The target is an acetyltransferase from an unclassified Picosynechococcus, possibly just one domain of it.

Target sequence: MSQDNTPASAEDLAAAIEELTQYRERLVTEMTDTAKKAKVKKSKMMGVLQPELEKIDNALEALKTQHASSAN

Starting nanobody, numbered sequentially along the chain: QVQLVESGGGSAQPGGSLRLSCAVSGSLDGLLSVGWFRQAPGKQRELVARISYPLGRTNYADSVKGRFTISRDNGWNTVYLQSNSLKPEDSAVYYCNVMLFLPSRGQVFDYWGQGTQVTVSS

Predicted starting complex, target first:
């Protein structure tokens, strides 16, 4: 077992959730603004972002699941 | 796998400073945060400082706010803790920590270094 005897706390998980949530919102906002300035459809620009958003959403799901399990 | 090696520990006088370094090797895919924890004899390991990936938000324990500064290089391969205005109560083993999300496992994992001793004389 390579696990440590001090697992991530609920506070540590909550901080990661907050960081990734804010980062996700920033990516979407910045891409939306870029599409508007370039006069490109938002859906086309969001398609460029989709692989990164998927990675973020997968990490958020895992973090939230682990956070819920540690909430006592 | 990620490997962490701490350095920069040692002895200091009260009011002194130490700069801790953590060399991070291996894949950082899925990086969520890097941080420093510490453990004094008879106490639980506690968070000292964390910097969250990718925006670089920092969190500090109340006991070190204004005295300690966490930082990292551009590649997140070295993590530093600048520890100023040291007090005897800062004496502990300091551990580097990395938190990763591994997509293949769908889980978040913590990785720890071996620790470096910081001793502040009373």
């Amino acid at each position: 077992m390579s696990q440590d005897n001090t697992p991530a706390s609920a506070e540590d998980l909550a901080a990661a959730i907050e960081e990734l949530t804010q980062y996700r919102e920033r990516l979407v906002t910045e891409m939306t603004d870029t599409a508007k300035k370039a006069k490109v459809k938002k859906s086309k620009m969001m398609g460029v972002l989709q692989p990164e958003l998927e990675k973020i959403d997968n990490a958020l799901e895992a973090l939230k699941t682990q956070h819920a399990s540690s909430a006592n | 796998q990620v490997q962490l090696v701490e350095s920069g520990g040692g002895s200091a006088q009260p009011g002194g400073s130490l700069r801790l370094s953590c060399a991070v090797s291996g894949s950082l895919d899925g990086l969520l945060s890097v941080g420093w924890f510490r453990q004094a004899p008879g106490k639980q390991r506690e968070l000292v400082a964390r910097i969250s990936y990718p925006l670089g938000r920092t969190n500090y324990a109340d006991s070190v706010k204004g005295r300690f500064t966490i930082s990292r290089d551009n590649g997140w391969n070295t993590v530093y803790l600048q520890s100023n205005s040291l007090k005897p109560e800062d004496s502990a083993v300091y551990y580097c920590n990395v938190m990763l999300f591994l997509p293949s496992r769908g889980q978040v994992f913590d990785y720890w270094g071996q620790g470096t001793q910081v001793t502040v004389s009373s």

All structures and binding effects described here come from computation, and none has been measured.

## Mutant 1: R57S

Within the binder, R57S is predicted to increase affinity greatly. Arg57, in CDR2, lies against the target's Glu18 and Glu19, forming a salt bridge to Glu18 and a hydrogen bond to Gln22. Serine gives these up and hydrogen-bonds to Glu19, while the binder's Arg50 gains contact with target Ala15. The contacts alone hardly explain so large a gain, though a short side chain may let CDR2 sit more comfortably on the helix. This mutant becomes the parent sequence.

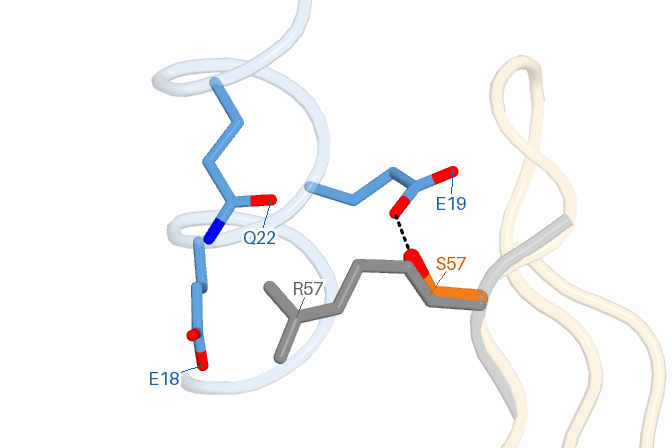
R57S beside target Glu18, Glu19 and Gln22, with the old side chain gray, the new one orange and the target's residues blue. Throughout, dashed lines are the polar contacts of just the one model drawn; the text goes by what most predictions agree on, which may be fewer bonds.

## Mutant 2: Q107F

Set against the parent sequence, the Q107F mutant is predicted to bind less well. In CDR3, both glutamine and phenylalanine only graze the target's Gln66. The binder's Leu32 gains contact with target Ala16, but its Asp110 loses a hydrogen bond to the backbone of target Ala8. The ring apparently finds little to pack against that would offset this loss, and the edit is dropped.

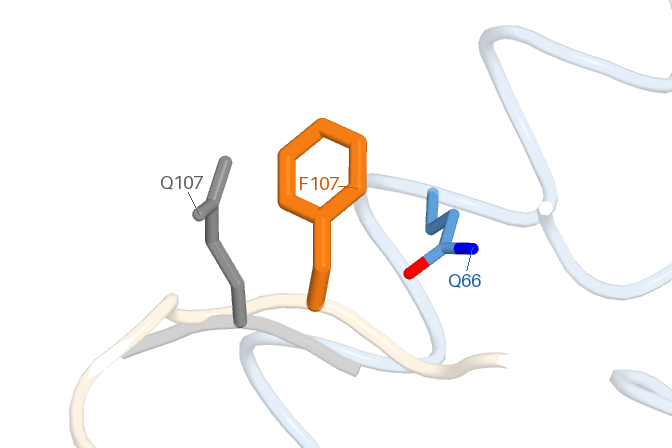
Q107F and target Gln66.

## Mutant 3: P54T+L55F+F101Y

For P54T+L55F+F101Y, the prediction is a steep decline in affinity. In the parent sequence, CDR2's Pro54 rests on target Tyr23, and Leu55 lies across Glu19, Gln22, Tyr23 and Arg26, with a backbone hydrogen bond to Glu19. Phe101 in CDR3 covers the target's Asn58, Ala59 and Ala62. The mutant has no reliable modelled pose, so the damage cannot be traced to any one edit. None is kept.

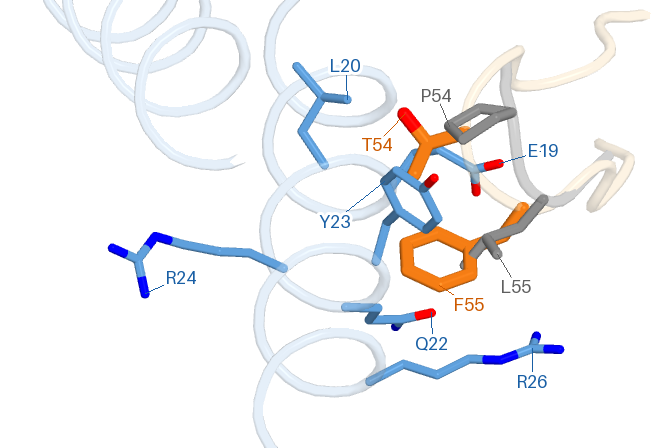
L55F and P54T laid onto the earlier design's pose, near target Glu19, Gln22, Tyr23 and Arg26.

## Mutant 4: V108I

The V108I edit is predicted to leave affinity essentially unchanged. Val108 in CDR3 packs against the target's Leu63 and Gln66, and its backbone hydrogen-bonds to Gln66. Isoleucine keeps the packing and reaches target Leu13, but the hydrogen bond is lost. The two effects may roughly cancel, and valine stays.

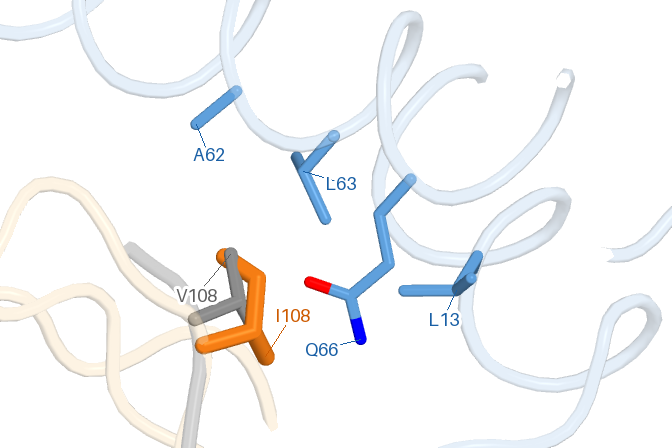
V108I among target Leu13, Ala62, Leu63 and Gln66.

## Mutant 5: R50L

Compared with the parent sequence, R50L has far weaker predicted binding. Arg50 in CDR2 lies against the target's Asp12 and Ala15 and forms a salt bridge with Asp12. Leucine is shorter and uncharged, and no dependable pose emerges. This acidic spot probably needs its positive partner, so arginine is retained.

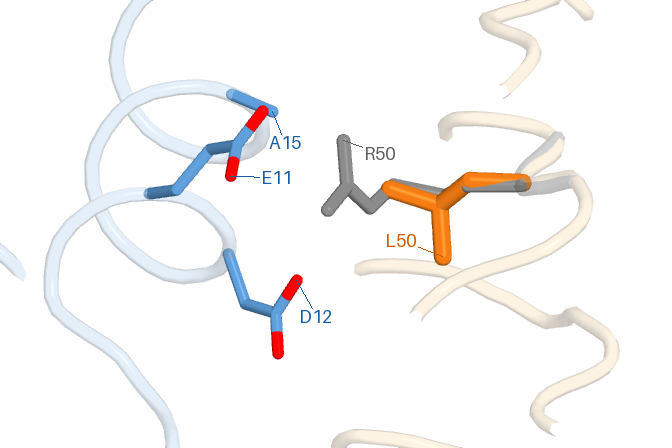
R50L laid onto the earlier design's pose, near target Glu11, Asp12 and Ala15.

## Mutant 6: V108W

The affinity forecast for V108W is a sharp fall. Tryptophan replaces the valine that sits against target Leu63 and Gln66, and the binder can no longer be placed with confidence. Since isoleucine is tolerated here, the likely problem is an indole too bulky for the space. The edit is discarded.

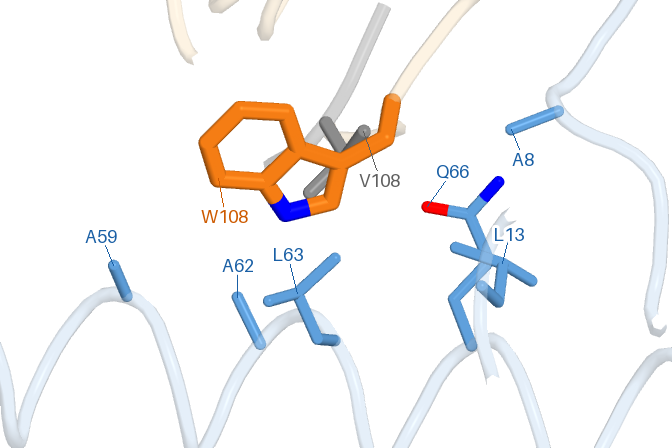
V108W with target Ala8, Leu13, Leu63 and Gln66.

## Mutant 7: S52I+Y53Q+Y111V

Together, S52I+Y53Q+Y111V are predicted to reduce affinity greatly. In CDR2, Ser52 contacts target Glu19, while Tyr53 only brushes Glu19 and Leu20. Tyr111 in CDR3 has marginal contact with target Gln3. The mutant gives no trustworthy pose, and these modest contacts do not reveal which edit is responsible. The parent sequence stands.

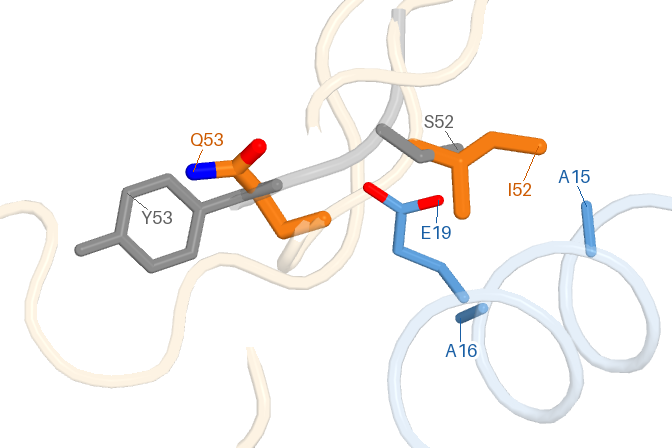
S52I and Y53Q laid onto the earlier design's pose, near target Ala15, Ala16 and Glu19.

## Mutant 8: Y53E+P54V+L55W

Against the parent sequence, the Y53E+P54V+L55W mutant is expected to bind far more weakly. It rewrites the stretch of CDR2 facing target Glu19 through Arg26, and its pose is uncertain. An acid near the target's Glu19, loss of the proline's rigidity and the bulk of tryptophan are all plausible causes. All three edits are dropped.

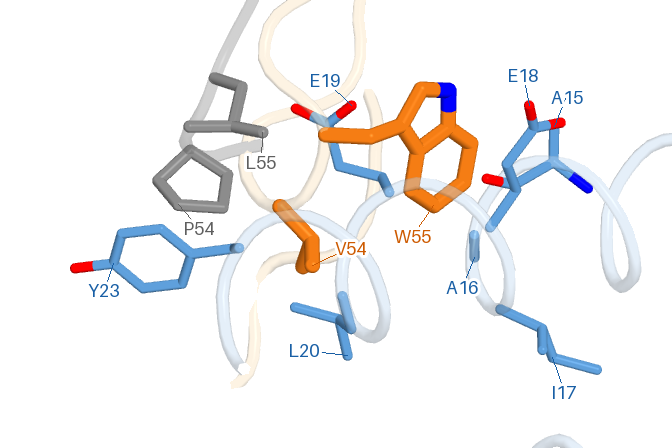
L55W and P54V laid onto the earlier design's pose, near target Glu19, Leu20 and Tyr23.

## Mutant 9: L32T+Y53D+G106A

With L32T+Y53D+G106A, computed affinity drops steeply. Leu32 in CDR1 makes a hydrophobic contact with target Leu63, while Tyr53 skims the target's Glu19 and Leu20 and CDR3's Gly106 skims its Ala62. No convincing pose remains. Shortening the leucine or adding an acid near Glu19 could each hurt, but the effects cannot be separated, and nothing is carried forward.

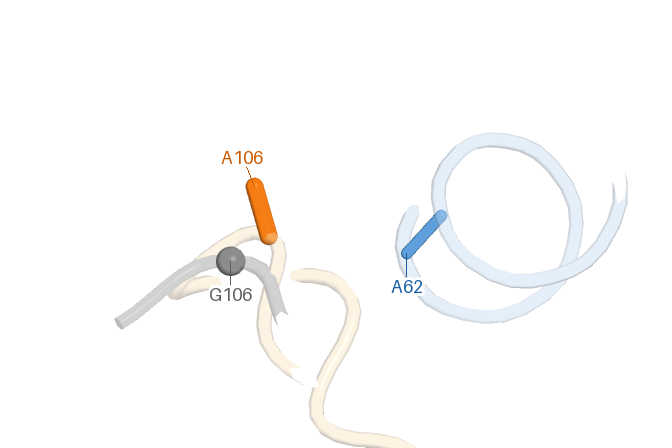
G106A laid onto the earlier design's pose, beside target Ala62.

## Mutant 10: P54A

On its own, P54A is predicted to lower affinity greatly. Alanine still touches target Tyr23, as proline does, but the neighboring Leu55 loses its backbone hydrogen bond to target Glu19 and its contact with Arg26. The binder's Arg50 also loses contact with target Ala15. This suggests that proline, by restricting the backbone, holds CDR2 in shape for its neighbors. Proline stays.

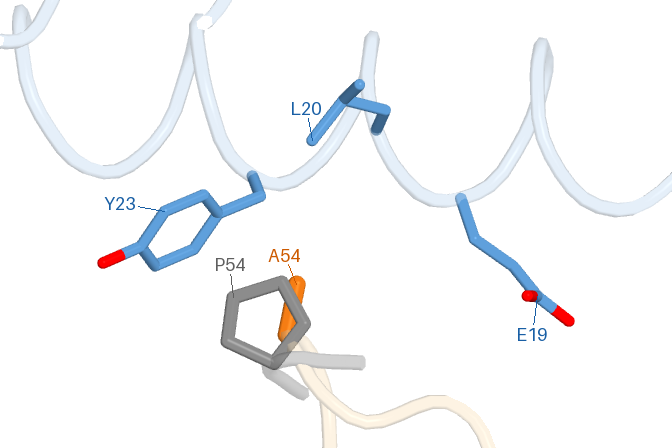
P54A with target Glu19, Leu20 and Tyr23.

## Mutant 11: R50Y+V108P+D110V

Next to the parent sequence, the R50Y+V108P+D110V mutant shows much poorer predicted binding. The edits remove Arg50's salt bridge to target Asp12, put proline where Val108's backbone bonds to target Gln66, and replace the CDR3 aspartate that bonds to target Ala8. No pose can be assigned reliably. The result is consistent with R50L, although any of these edits could contribute, and none is kept.

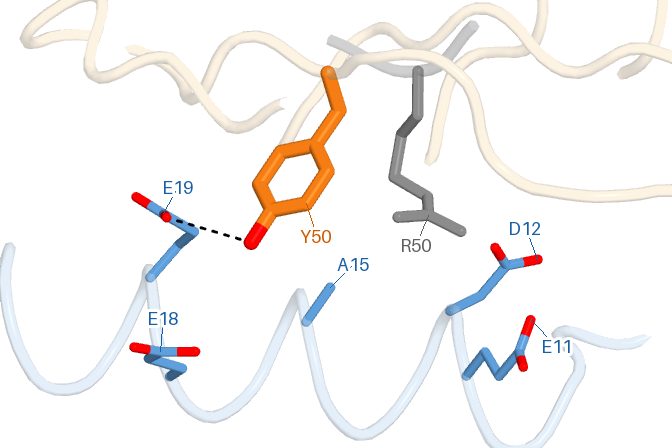
R50Y with target Glu11, Asp12 and Ala15.

## Mutant 12: L55E

The prediction for L55E is a large loss of affinity. Glutamate keeps contact with target Tyr23 and forms a salt bridge with Arg26, but gives up leucine's packing on Glu19 and Gln22. The backbones of binder residues 55 and 56 both lose their hydrogen bonds to Glu19, and Arg50 no longer packs against target Asp12 or Ala15.

CDR3 gains some ground, with Met99 touching target Ala16 and Val108 reaching Leu13 and bonding to the Ala8 backbone. Still, the new salt bridge seems a poor trade for a well-seated CDR2, and leucine is retained.

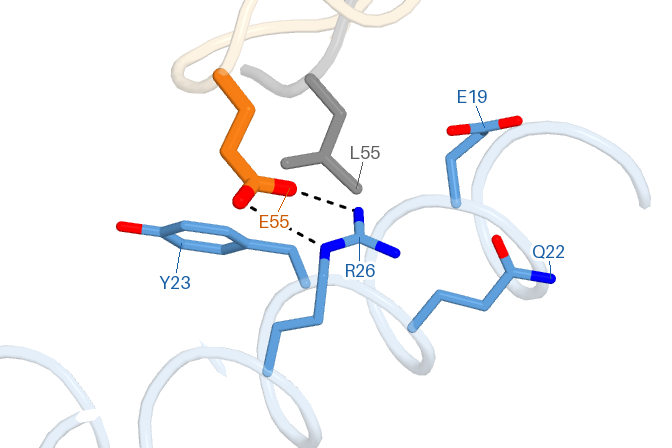
L55E with target Glu19, Gln22, Tyr23 and Arg26.

## Mutant 13: L32K

In CDR1, L32K is predicted to weaken binding severely. Lysine replaces the leucine that meets target Leu63, and the complex has no well-defined pose. A charged group is probably costly to bury against this hydrophobic surface. The edit is not kept.

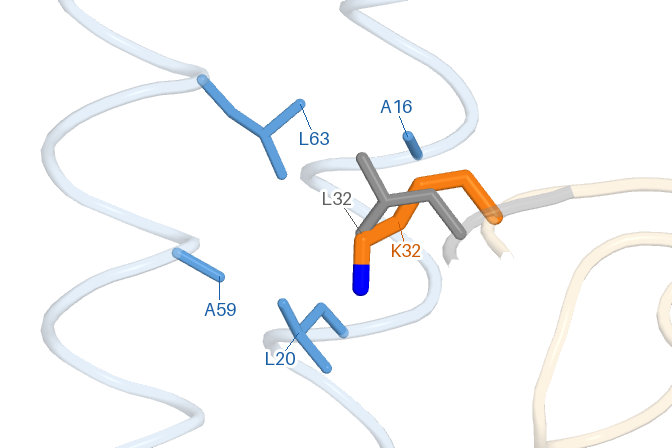
L32K among target Ala16, Leu20, Ala59 and Leu63.

## Mutant 14: P54T+L55F+S57R

Relative to the parent sequence, the P54T+L55F+S57R mutant has far lower predicted affinity. The pose shifts, and Thr54 and Phe55 both settle on target Gln22, leaving Tyr23. Arg57 regains its salt bridge to target Glu18 at the expense of serine's hydrogen bond to Glu19.

The binder's Leu32 moves from target Leu63 to Glu19, and Arg50 loses its packing on Asp12 and Ala15, while Met99 and Phe101 pick up target Ala16 and Leu20, respectively. The new arrangement appears to fit less well, though no single edit can be blamed. All are dropped.

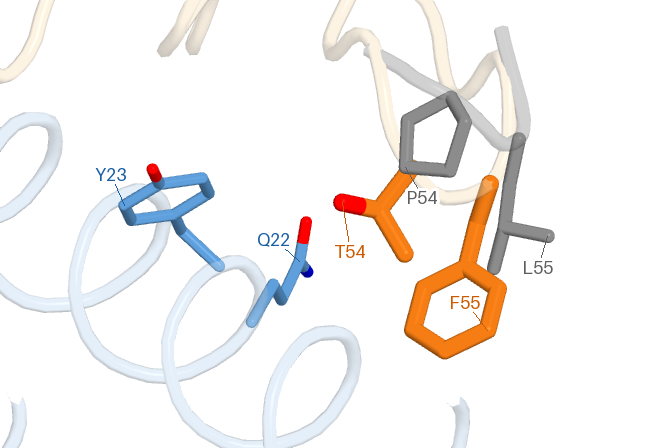
L55F and P54T near target Gln22 and Tyr23, with the old binder laid onto the new pose.

## Mutant 15: S52H

For S52H, the computed affinity declines. Histidine keeps serine's contact with target Glu19 and adds Ala15. However, the binder's Arg50 loses its own contact with Ala15, and Asp110 loses its hydrogen bond to target Ala8. The rigid, polar ring may fit awkwardly here, and the parent sequence is unchanged.

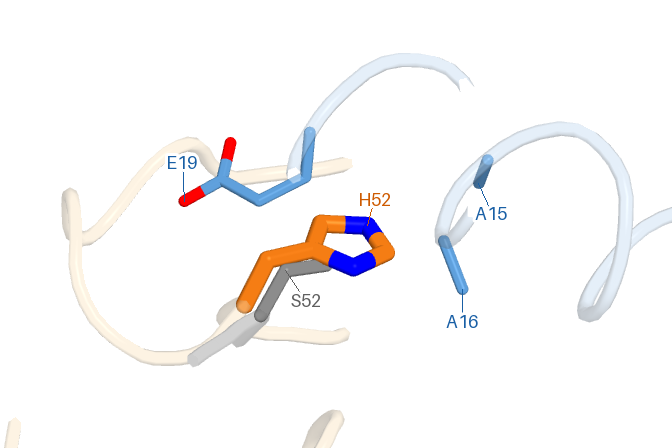
S52H with target Ala15, Ala16 and Glu19.

## Mutant 16: S52L

At the same position, S52L is predicted to increase affinity. Leucine extends the contact from target Glu19 to Ala15 and Ala16, with no losses elsewhere. Small alanines leave a shallow nonpolar patch on the helix, which leucine probably covers better than serine or histidine. Isoleucine appeared here only alongside other edits, so its suitability is unresolved. This mutant, carrying R57S+S52L, becomes the parent sequence.

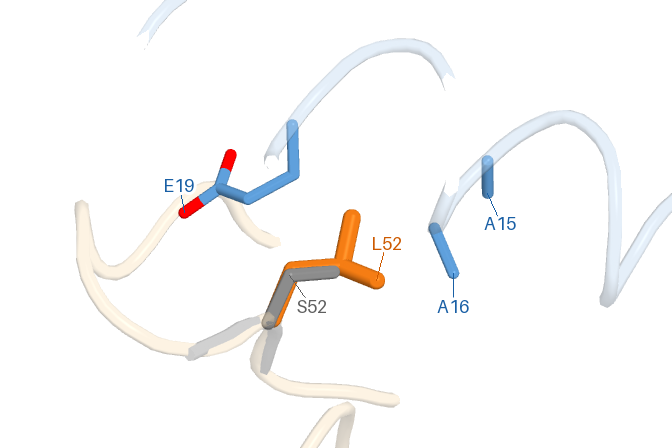
S52L with target Ala15, Ala16 and Glu19.

## Mutant 17: G106T+Q107F+V108I

Set beside the parent sequence, the G106T+Q107F+V108I mutant is predicted to bind better. Thr106, like glycine, only grazes target Ala62, but Phe107 packs against Pro7 and Gln66, where glutamine made only glancing contacts. Ile108 keeps valine's contacts with target Leu13, Leu63 and Gln66, including the hydrogen bond, and adds Ala8, Ala62 and a backbone bond to Ala8. The binder's Tyr111 gains contact with target Asn5, Trp112 bonds backbone to backbone with target Asp4, and Leu32 reaches target Ala16.

CDR3 seems to lie more closely along the target's N-terminal segment. Earlier, Q107F alone was unfavorable and V108I neutral, so the gain may depend on their combination, on Thr106 or on the Leu52 background. All three edits join the parent sequence.

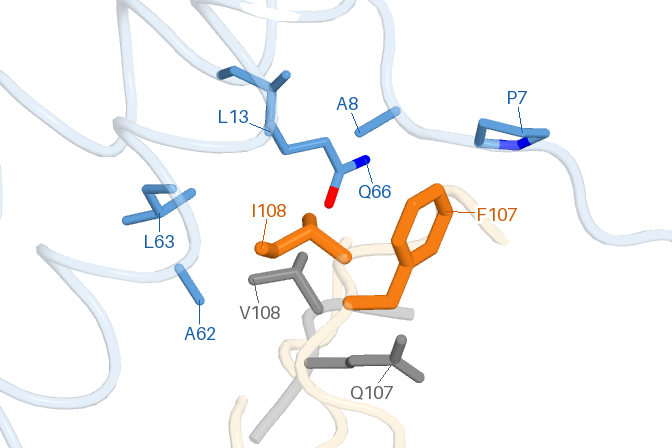
V108I and Q107F with target Pro7, Ala8, Leu13, Ala62, Leu63 and Gln66.

## Mutant 18: P54T+I108V+D110I

The forecast for P54T+I108V+D110I is a large decline in affinity. Thr54 keeps contact with target Tyr23 and adds hydrogen bonding to Glu19, as does the backbone of binder Ser57. Val108, however, retains only its contact with target Leu63 and its bond to Gln66. Ile110 still touches target Ala8 and removes a negative charge near Asp12, but loses the backbone bond to Thr6.

The binder's Leu32 and Met99 lose target Ala16 and Ala8, respectively, and Leu52 trades Ala15 for Ala16. A looser CDR3 and the missing proline may both contribute. The edits are discarded.

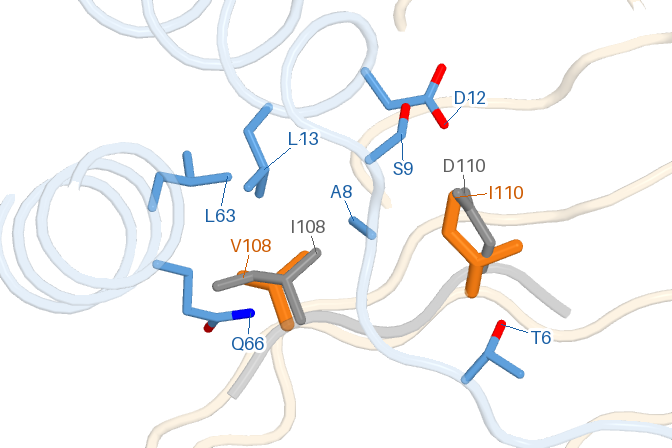
I108V and D110I with target Thr6, Ala8, Asp12, Leu13, Leu63 and Gln66.

## Mutant 19: L102V

Within CDR3, L102V is predicted to make no appreciable difference to affinity. Neither leucine nor valine keeps steady contact with the target, which probably explains the indifference. Leucine stays.

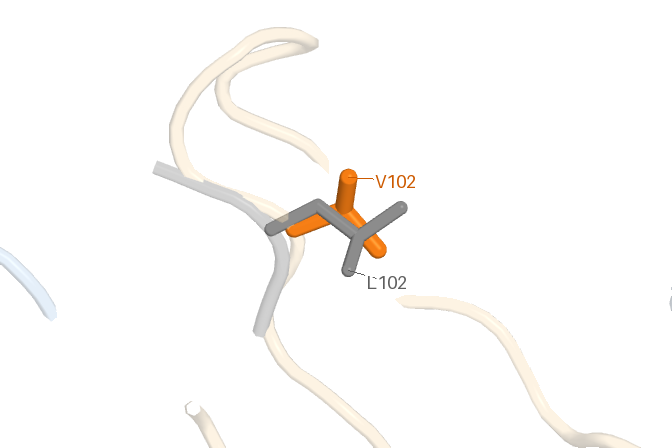
L102V, with no target residue close enough to be drawn.

## The overall best design

The best design is mutant 17, which carries S52L+R57S+G106T+Q107F+V108I. Its predicted binding is far better than that of the starting nanobody, and its interface is modelled with confidence.

Final sequence: QVQLVESGGGSAQPGGSLRLSCAVSGSLDGLLSVGWFRQAPGKQRELVARILYPLGSTNYADSVKGRFTISRDNGWNTVYLQSNSLKPEDSAVYYCNVMLFLPSRTFIFDYWGQGTQVTVSS

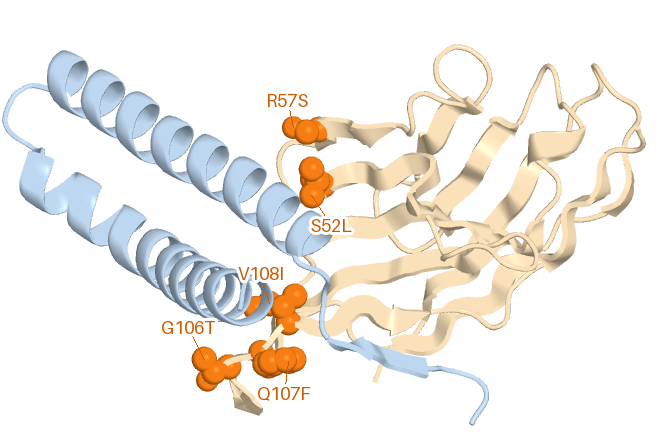
The whole final complex, with the target pale blue, the binder pale orange and the side chains that differ from the start as orange spheres.

## What this target wants from a binder

Along the target helix from Asp12 to Arg26, the predictions favor a precisely shaped CDR2. Arg50 supplies a positive charge for target Asp12, and Leu52 gives aliphatic cover near Ala15. Pro54 and Leu55 rest on target Tyr23, with the backbone of binder residues 55 and 56 bonding to Glu19. Position 57 does better with a small polar serine than with arginine.

Around the target's Leu13, Leu20, Ala62 and Leu63, they favor hydrophobic side chains of suitable size: Leu32, Phe101 (never varied alone) and valine or isoleucine at 108. Phe107 and Ile108 are favored as part of a set with Thr106. In the final model, the backbones of binder residues 108, 110 and 112 pair with target Ala8, Thr6 and Asp4, an arrangement that looks worth preserving.

The predictions argue against lysine at 32, glutamate at 55, histidine at 52 and tryptophan at 108, and against removing Arg50 or Pro54. They also caution against chasing a new salt bridge at the cost of the packing and backbone hydrogen bonds around it.